The target was the HicB-like antitoxin of toxin-antitoxin system domain-containing protein from Bacillota, possibly a single domain of it: MKKDCYVYPAIFTYEDDGISVEFPDLPGCLTCADTTEEAIKMAKEALGLHLYGIEEENETLPVASNIRDLSLEKNQIPILIDIEF

The starting binder was an antibody Fv: VH: EVQLVQSGAEVKKPGASVKVSCKASGYTFTKYDIHWVRQAPGQGLEWIGGISLSSGVPKYRQKFQGRVTMTADTSTSTVYMELSSLRSEDTAVYYCARLAKRLGYRKFMLALDVWGQGTLVTVSS VL: DVQVTQSPSSLSASVGDRVTITCRSSQSLLTVLGNNFLSWYLHKPGKAPQLLIYEASSRESGVPDRFSGSGSGTDFTLTISSLQPEDFATYYCMQGYYTPYTFGQGTKVEIK

Predicted starting complex, target first:
Amino acid sequence: MKKDCYVYPAIFTYEDDGISVEFPDLPGCLTCADTTEEAIKMAKEALGLHLYGIEEENETLPVASNIRDLSLEKNQIPILIDIEF
Amino acid sequence: EVQLVQSGAEVKKPGASVKVSCKASGYTFTKYDIHWVRQAPGQGLEWIGGISLSSGVPKYRQKFQGRVTMTADTSTSTVYMELSSLRSEDTAVYYCARLAKRLGYRKFMLALDVWGQGTLVTVSS
Amino acid sequence: DVQVTQSPSSLSASVGDRVTITCRSSQSLLTVLGNNFLSWYLHKPGKAPQLLIYEASSRESGVPDRFSGSGSGTDFTLTISSLQPEDFATYYCMQGYYTPYTFGQGTKVEIK
């Protein structure tokens, strides 16, 4: 197993009922939480699981978007999420 | 009512390009993604790619990478799919469909909930 | 690519029968929140596909309650509790968790 560090931008959407997390480069990689701290933890877990599944298929990981190029609404914050295998 | 209306049927020769339009109405265009799916005669459904309308980022299936381009015009609520270097194997009905990603907190949807009527593209010599 | 395999490829049934179609994914579609991004579609010749079930078990608005979905991880089932004449179609499952999104090969349901 190769140990690599991967970094992808996540979009955190803040709503009355909690925080939703999505990854623009990984459309199926979704999660949510009640607080920002929890959302960061859930984002790392979701990203790790998602990238593991891609590598199990011997697929090329997508190139991460530049965080500065993301189009965001007022209730959205971009956060870089990193993981190591 | 939510609708996706596609451009009409096309007949093309091998090596040509085709550009299919998909006009959305009845919802906030930029809140959903549009994906393209085709069905060749006697075959199943095949995902081609999609474009996020919130970020403008397209994603393509690898076999189409380099031949397909997906773009959007938000002023007309229209998505375009252009497929180049056409071959006879590209003869198919091409559908656009809206990807719903989320319904609410902890209620996730990742499915093609609204489909266009389809556009027949025929590639023959 | 994640492979999604349906069984059977076709079946013949009578009106009123219970019909079961299975879908198996080569990778788990289960998220860290316990969701499964597996959807079911109905497709009739000359018409656009129609969403029936999303997130493995949730029925789309306007879909009759005779349609139900179940399963988790890699194994999923679409059940039609009492087949109607209008249910004669080809059914597809789709995984929407990993790009590229992939469909099962389809199950053609024919009326005896």

The site included target loop residues P24 to G28, strands carrying E22 and L30 to C32, and a helical stretch from M42 to E57. It mixed nonpolar surface with many acidic side chains. In the starting model, the heavy-chain CDR-H3 loop lay against the strands, while the light-chain CDR-L1 and CDR-L3 loops reached across to the helical stretch.

Nothing was tested in the laboratory, so every structure and every effect on binding described here is a model's prediction. Residues are numbered sequentially along each chain, without an antibody numbering scheme. Each candidate was made from, and compared with, the best design so far, called the reference.

Candidate 1 combined heavy-chain S54->R with light-chain L33->D. It was favored by the calculation and became the reference. In CDR-H2, the serine had only grazed target S71, whereas the arginine hydrogen-bonded to that residue's backbone, including through its own main chain. In CDR-L1, the aspartate kept the leucine's packing against target T31 and added a hydrogen bond. Either polar gain could explain the result.

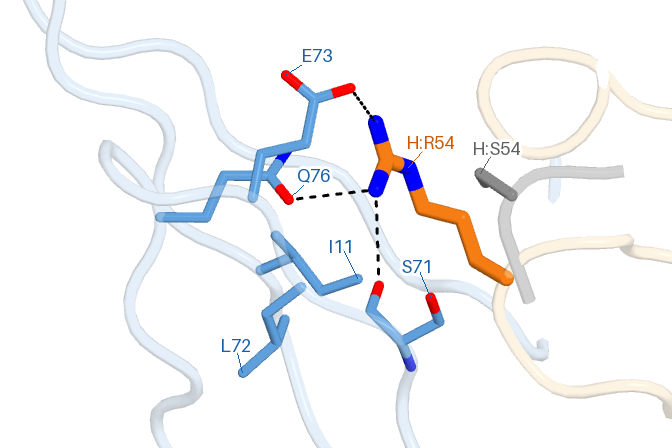
Heavy-chain S54->R near target I11, S71, L72, E73 and Q76, with the old side chain gray, the new one orange and target residues blue. Dashes in these pictures mark polar contacts in a single prediction; the text counts only contacts that most of the models share.

Candidate 2, with light-chain D33->Q and S58->N, was disfavored and set aside. The longer glutamine still hydrogen-bonded to target T31 and also reached C32, but neighboring light-chain V32 lost its packing against target M42. Position 58, in CDR-L2, had no lasting contact in either form. These mixed changes did not clearly explain the decline.

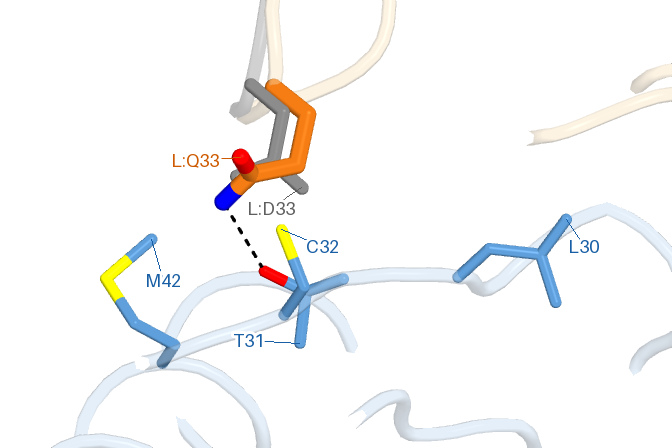
Light-chain D33->Q beside target L30, T31, C32 and M42.

Candidate 3 carried light-chain Y98->I and T99->V in CDR-L3. The calculation favored it, making it the reference. Isoleucine kept the tyrosine's contacts with target G53 and I54 but gave up H50, while valine, like threonine, rested against target P27. Elsewhere, heavy-chain L110 gained packing with target L30, and light-chain V2 a backbone hydrogen bond to target E57. Compact nonpolar side chains may have seated the loop better, though neither was isolated.

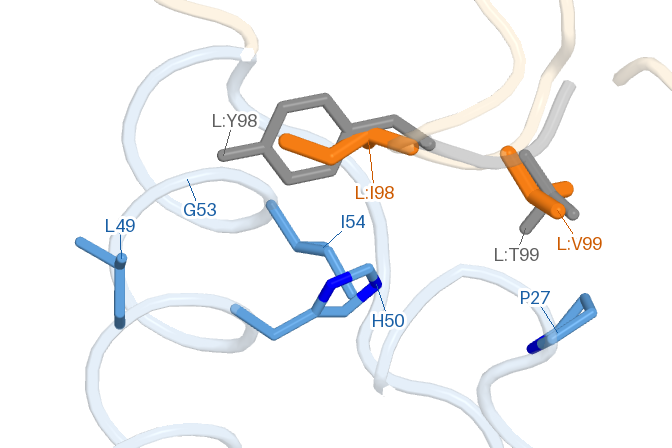
Light-chain Y98->I and T99->V with target P27, L49, H50, G53 and I54.

Heavy-chain G104->H and Y105->G, both in CDR-H3, made candidate 4, which was disfavored and dropped. Histidine added a hydrogen bond to target E15, and the new glycine's backbone bonded to target D17. However, the tyrosine's packing across target D17, C32, A33 and D34 disappeared. Losing that ring, or moving the flexible glycine along the loop, may have outweighed the new bonds.

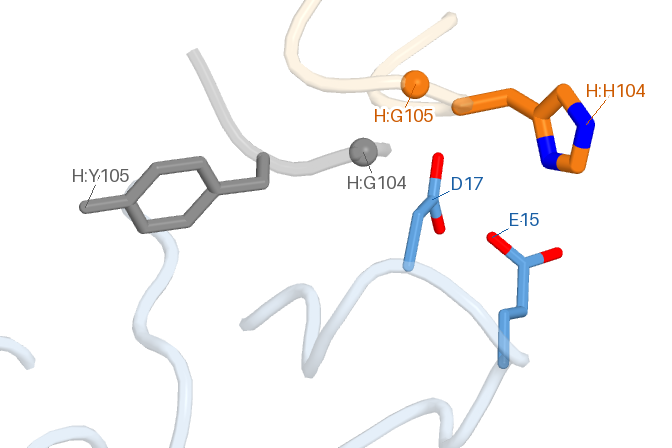
Heavy-chain G104->H and Y105->G near target E15 and D17, with the old binder laid onto the new pose.

Candidate 5 paired light-chain I98->Y with Y101->F and came out about level, leaving the reference in place. The restored tyrosine regained target H50, and phenylalanine packed against target P27, which its predecessor had only brushed. Light-chain V2 lost its backbone bond to target E57, so gains and losses may have canceled.

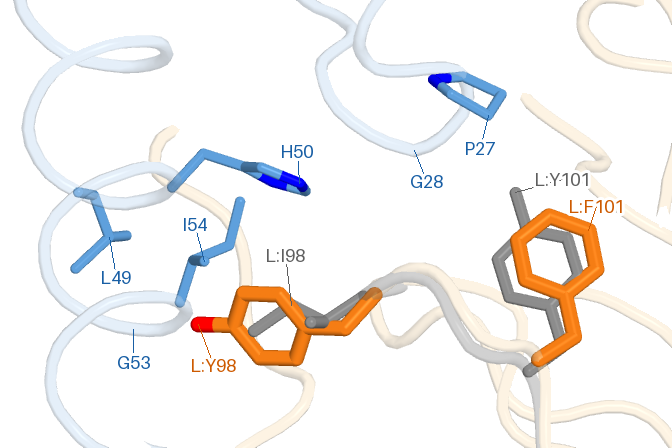
Light-chain I98->Y and Y101->F with target P27, G28, H50, G53 and I54.

For candidate 6, heavy-chain S52->L and Y105->R, the calculation showed no clear preference, and the reference stood. Leucine reached target P27 from CDR-H2, while arginine kept only target D17 among the tyrosine's partners. Heavy-chain R54 also lost its main-chain pairing with target S71 and the salt bridge it made to E73 in the reference. The leucine's packing may have compensated.

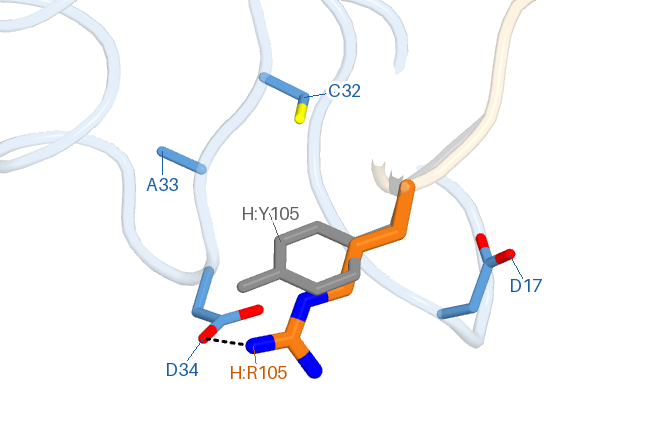
Heavy-chain Y105->R beside target D17, C32, A33 and D34.

Candidate 7 introduced heavy-chain R54->E and K101->A. It was strongly disfavored and discarded. The arginine had engaged target I11, S71, E73 and Q76; glutamate lost these and put a negative charge near target E22. Alanine, meanwhile, removed the lysine's salt bridge to that same E22. Stripping positive charge from beside an acidic surface was the likely cause, although the two effects could not be separated.

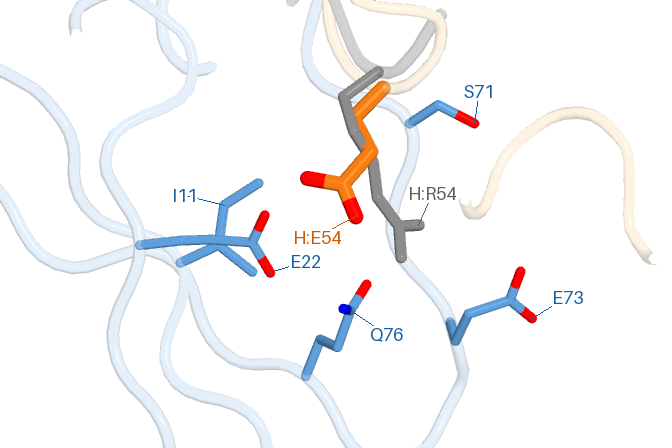
Heavy-chain R54->E among target I11, E22, S71, E73 and Q76.

Heavy-chain S55->R and light-chain P100->R formed candidate 8, which the calculation strongly disfavored, so neither was kept. The heavy-chain arginine replaced glancing contacts with a salt bridge to target D25 and a hydrogen bond to S65. The light-chain arginine turned packing against target E59 into a salt bridge. Yet heavy-chain R54 lost its main-chain pairing with target S71 and its bridge to E73. Disturbing that neighbor, or losing proline's rigidity, may have cost more than the new charge pairs returned.

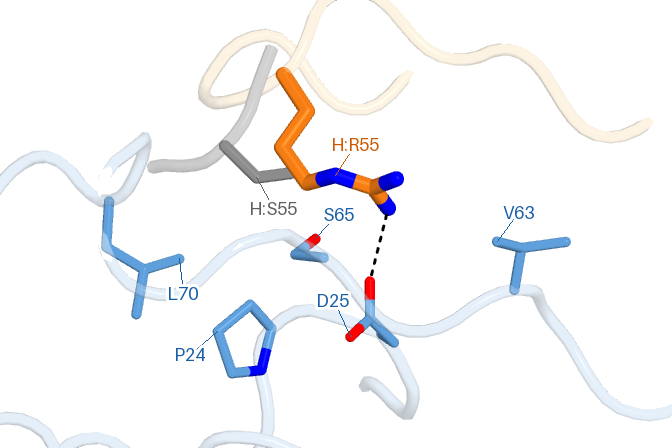
Heavy-chain S55->R with target P24, D25, V63, S65 and L70.

Candidate 9, heavy-chain Y105->K with light-chain Y101->H, was neither favored nor disfavored and was not adopted. Lysine traded the tyrosine's broad packing for a backbone hydrogen bond to target E15, and histidine only skimmed target P27. This suggested that the ring at heavy-chain 105 was less important than its contacts implied.

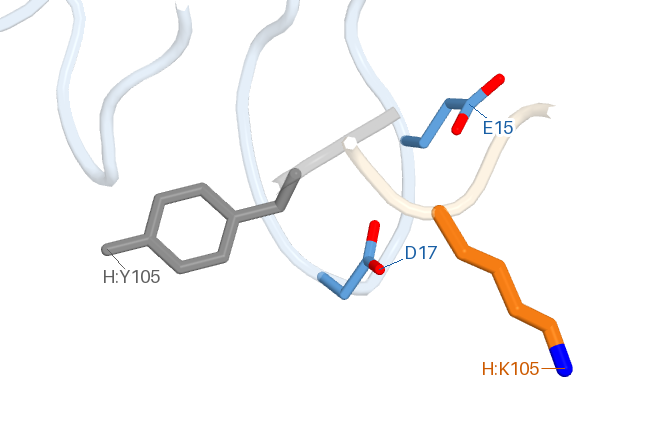
Heavy-chain Y105->K near target E15 and D17, with the old binder superimposed on the new pose.

With heavy-chain L103->N and light-chain Y97->H, candidate 10 roughly tied with the reference, which was retained. Neither leucine nor asparagine made a persistent contact. The smaller histidine loosened the tyrosine's packing against target G28 and H50, apparently at little cost.

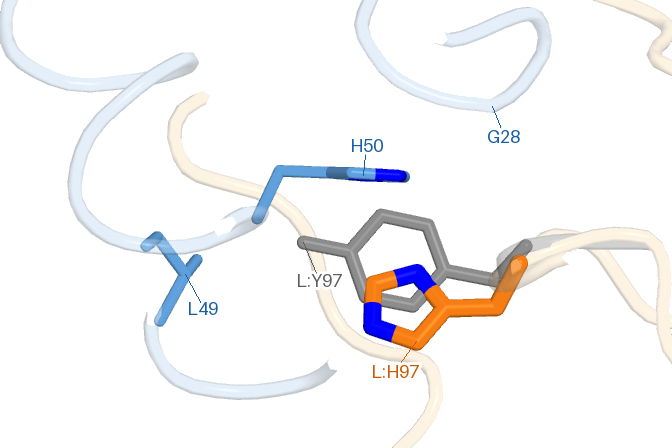
Light-chain Y97->H beside target G28, L49 and H50.

Candidate 11 joined heavy-chain D33->F to light-chain P100->H and was strongly disfavored, leaving the reference unchanged. Phenylalanine in CDR-H1 packed against target P27, which the aspartate had scarcely reached, and histidine added a hydrogen bond to target E59. Heavy-chain K31 gained a salt bridge to target E73, but heavy-chain R54 lost its own, along with its main-chain pairing to target S71. As in candidate 8, either the disturbed arginine or the missing proline could have been responsible.

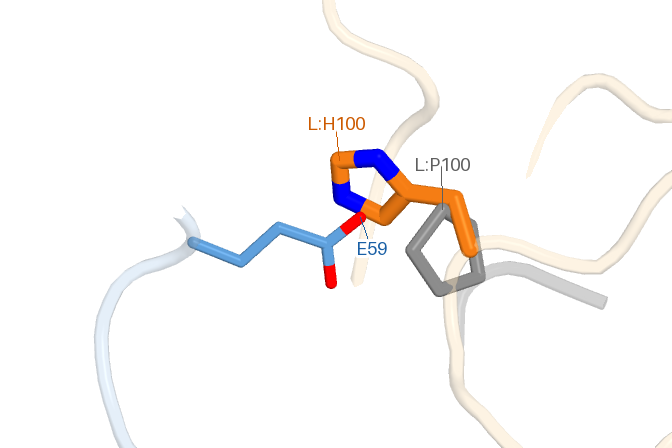
Light-chain P100->H next to target E59.

Candidate 12 contained heavy-chain S55->A and light-chain Y101->F. Favored by the calculation, it became the reference. Each substitution removed a hydroxyl. Alanine stayed in light contact with target P24, S65 and L70, while phenylalanine settled against target P27, a nonpolar ring well suited to an aromatic partner. The same phenylalanine had brought no net gain in candidate 5, so either light-chain I98->Y had masked its benefit or the alanine contributed here.

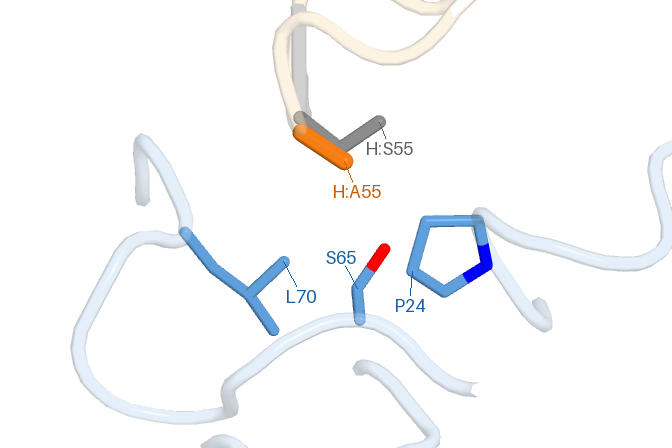
Heavy-chain S55->A near target P24, S65 and L70.

Heavy-chain F108->Y and light-chain V99->W gave candidate 13, which was strongly disfavored and went no further. Tyrosine hydrogen-bonded to the backbone of target T31 and C32 but lost the phenylalanine's packing with C32. Tryptophan left target P27, where valine had rested, and heavy-chain R54 lost bonds to target S71, E73 and Q76 while gaining a bridge to E22. The added bulk probably fitted poorly at one or both positions.

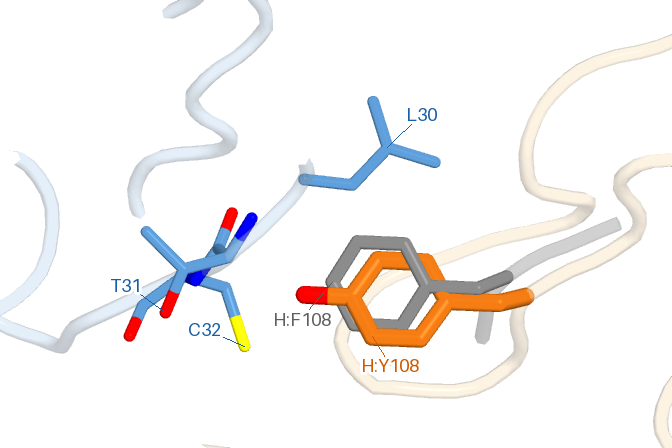
Heavy-chain F108->Y against target L30, T31 and C32.

Candidate 14 carried heavy-chain S52->L and light-chain L30->K. The calculation was essentially indifferent, and neither was carried forward. The new leucine packed against target D25 and P27, but light-chain F101 lost P27, suggesting competition for the same surface. The lysine, like the leucine it replaced, only grazed target L49.

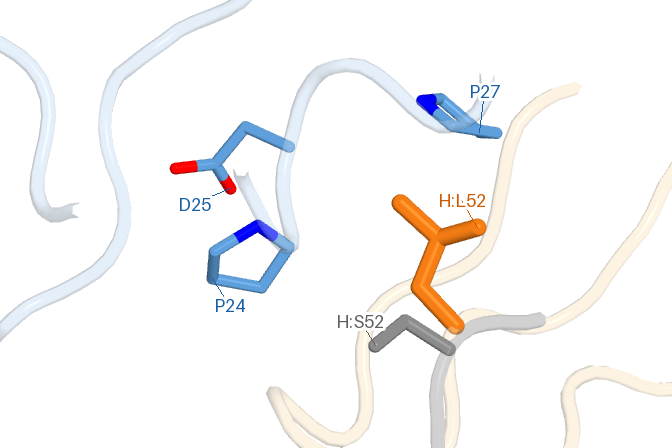
Heavy-chain S52->L with target P24, D25 and P27.

Candidate 15, heavy-chain V57->I and light-chain V32->I, made little difference, so the reference remained. The heavy-chain position stayed at the edge of target S65. The light-chain isoleucine kept target M42, E45 and A46 but lost L49, so the extra carbon brought no new packing partner in either place.

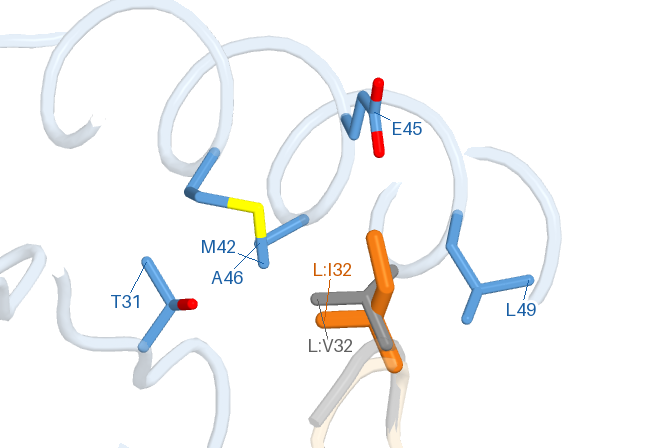
Light-chain V32->I among target T31, M42, E45, A46 and L49.

In candidate 16, heavy-chain Y105->D and L110->W were together strongly disfavored and were dropped. Aspartate lost the tyrosine's contact with target D17, itself acidic. The leucine had fitted against target P27, G28 and L30, but tryptophan kept only L30. The binder also shifted on the target, and heavy-chain R54 lost its bonds to target E73 and Q76. Crowding and charge repulsion were both plausible causes.

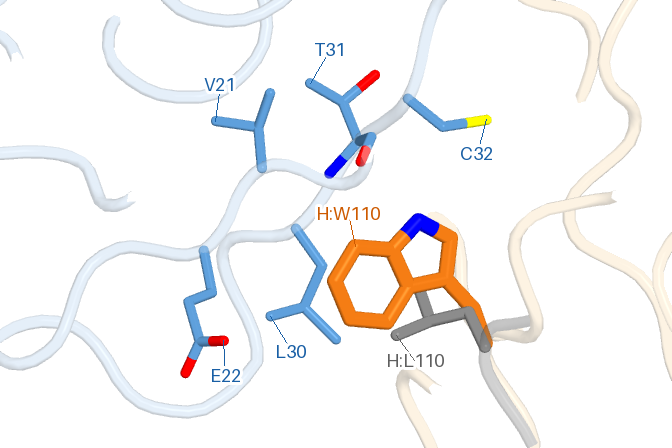
Heavy-chain L110->W near target V21, E22, L30, T31 and C32, with the old binder laid onto the new pose.

Candidate 17 combined heavy-chain L110->Y with light-chain D33->R. The calculation strongly disfavored it, and the reference held. Tyrosine kept the leucine's partners and bonded to the backbone of target P27. Arginine lost the aspartate's hydrogen bond to target T31 but extended over C32 and M42. These local contacts hardly explained so large a decline. The bigger side chains may have strained the wider interface, where heavy-chain R54 again lost its bridge to target E73.

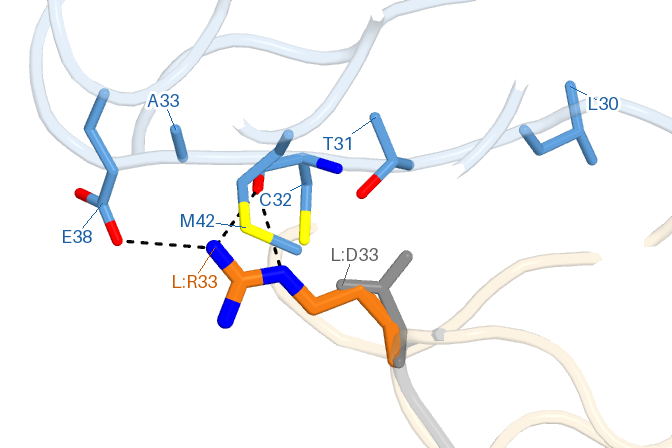
Light-chain D33->R with target L30, T31, C32, A33, E38 and M42.

Candidate 18, heavy-chain Y105->R with light-chain F101->H, was disfavored and not kept. Arginine retained packing with target D17, bonded to its backbone and formed a salt bridge with target D34. Histidine largely gave up the phenylalanine's contact with target P27. Since this arginine had been tolerated in candidate 6, losing the phenylalanine seemed the likelier cause, though the backgrounds differed.

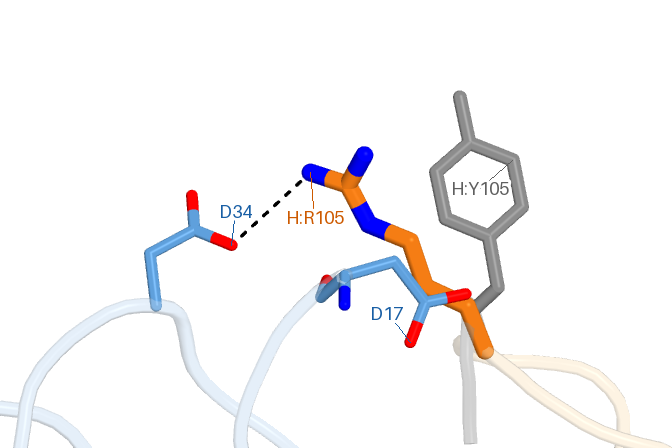
Heavy-chain Y105->R beside target D17 and D34.

The best design overall was candidate 12: VH: EVQLVQSGAEVKKPGASVKVSCKASGYTFTKYDIHWVRQAPGQGLEWIGGISLRAGVPKYRQKFQGRVTMTADTSTSTVYMELSSLRSEDTAVYYCARLAKRLGYRKFMLALDVWGQGTLVTVSS VL: DVQVTQSPSSLSASVGDRVTITCRSSQSLLTVDGNNFLSWYLHKPGKAPQLLIYEASSRESGVPDRFSGSGSGTDFTLTISSLQPEDFATYYCMQGYIVPFTFGQGTKVEIK

It carried heavy-chain S54->R and S55->A with light-chain L33->D, Y98->I, T99->V and Y101->F. The calculation strongly favored it over the starting antibody, and its interface was predicted with confidence.

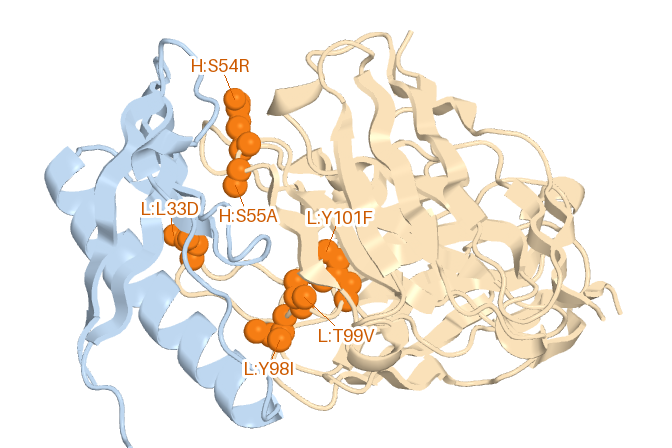
The whole final complex, with the target pale blue, the binder pale orange and side chains that differ from the start as orange spheres.

Because substitutions came in pairs, the preferences at single positions remain inferences. Against this target, the predictions favored well-placed positive charge: heavy-chain R54 by target S71, E73 and Q76, and heavy-chain K101 by target E22. Every strongly disfavored candidate lost the salt bridge from heavy-chain R54 to target E73, although candidate 6 lost it without a net penalty.

Over target P27 to C32, the predictions favored nonpolar side chains of fitting size, namely heavy-chain F108 and L110 and light-chain V99 and F101, with a short hydrogen-bonding residue, light-chain D33, at target T31. Along the helical stretch they favored compact branched residues at light-chain 32 and 98. They also supported keeping heavy-chain 55 small and light-chain 100 a proline, while heavy-chain 52 and 103 and light-chain 30 and 97 appeared more tolerant.

The changes to avoid, by the same predictions, were an acid facing target E22 and extra bulk at heavy-chain 33, 55 or 110 or light-chain 33 or 99. A new hydrogen bond or salt bridge was a poor guide on its own, because several disfavored candidates gained one while losing established contacts elsewhere.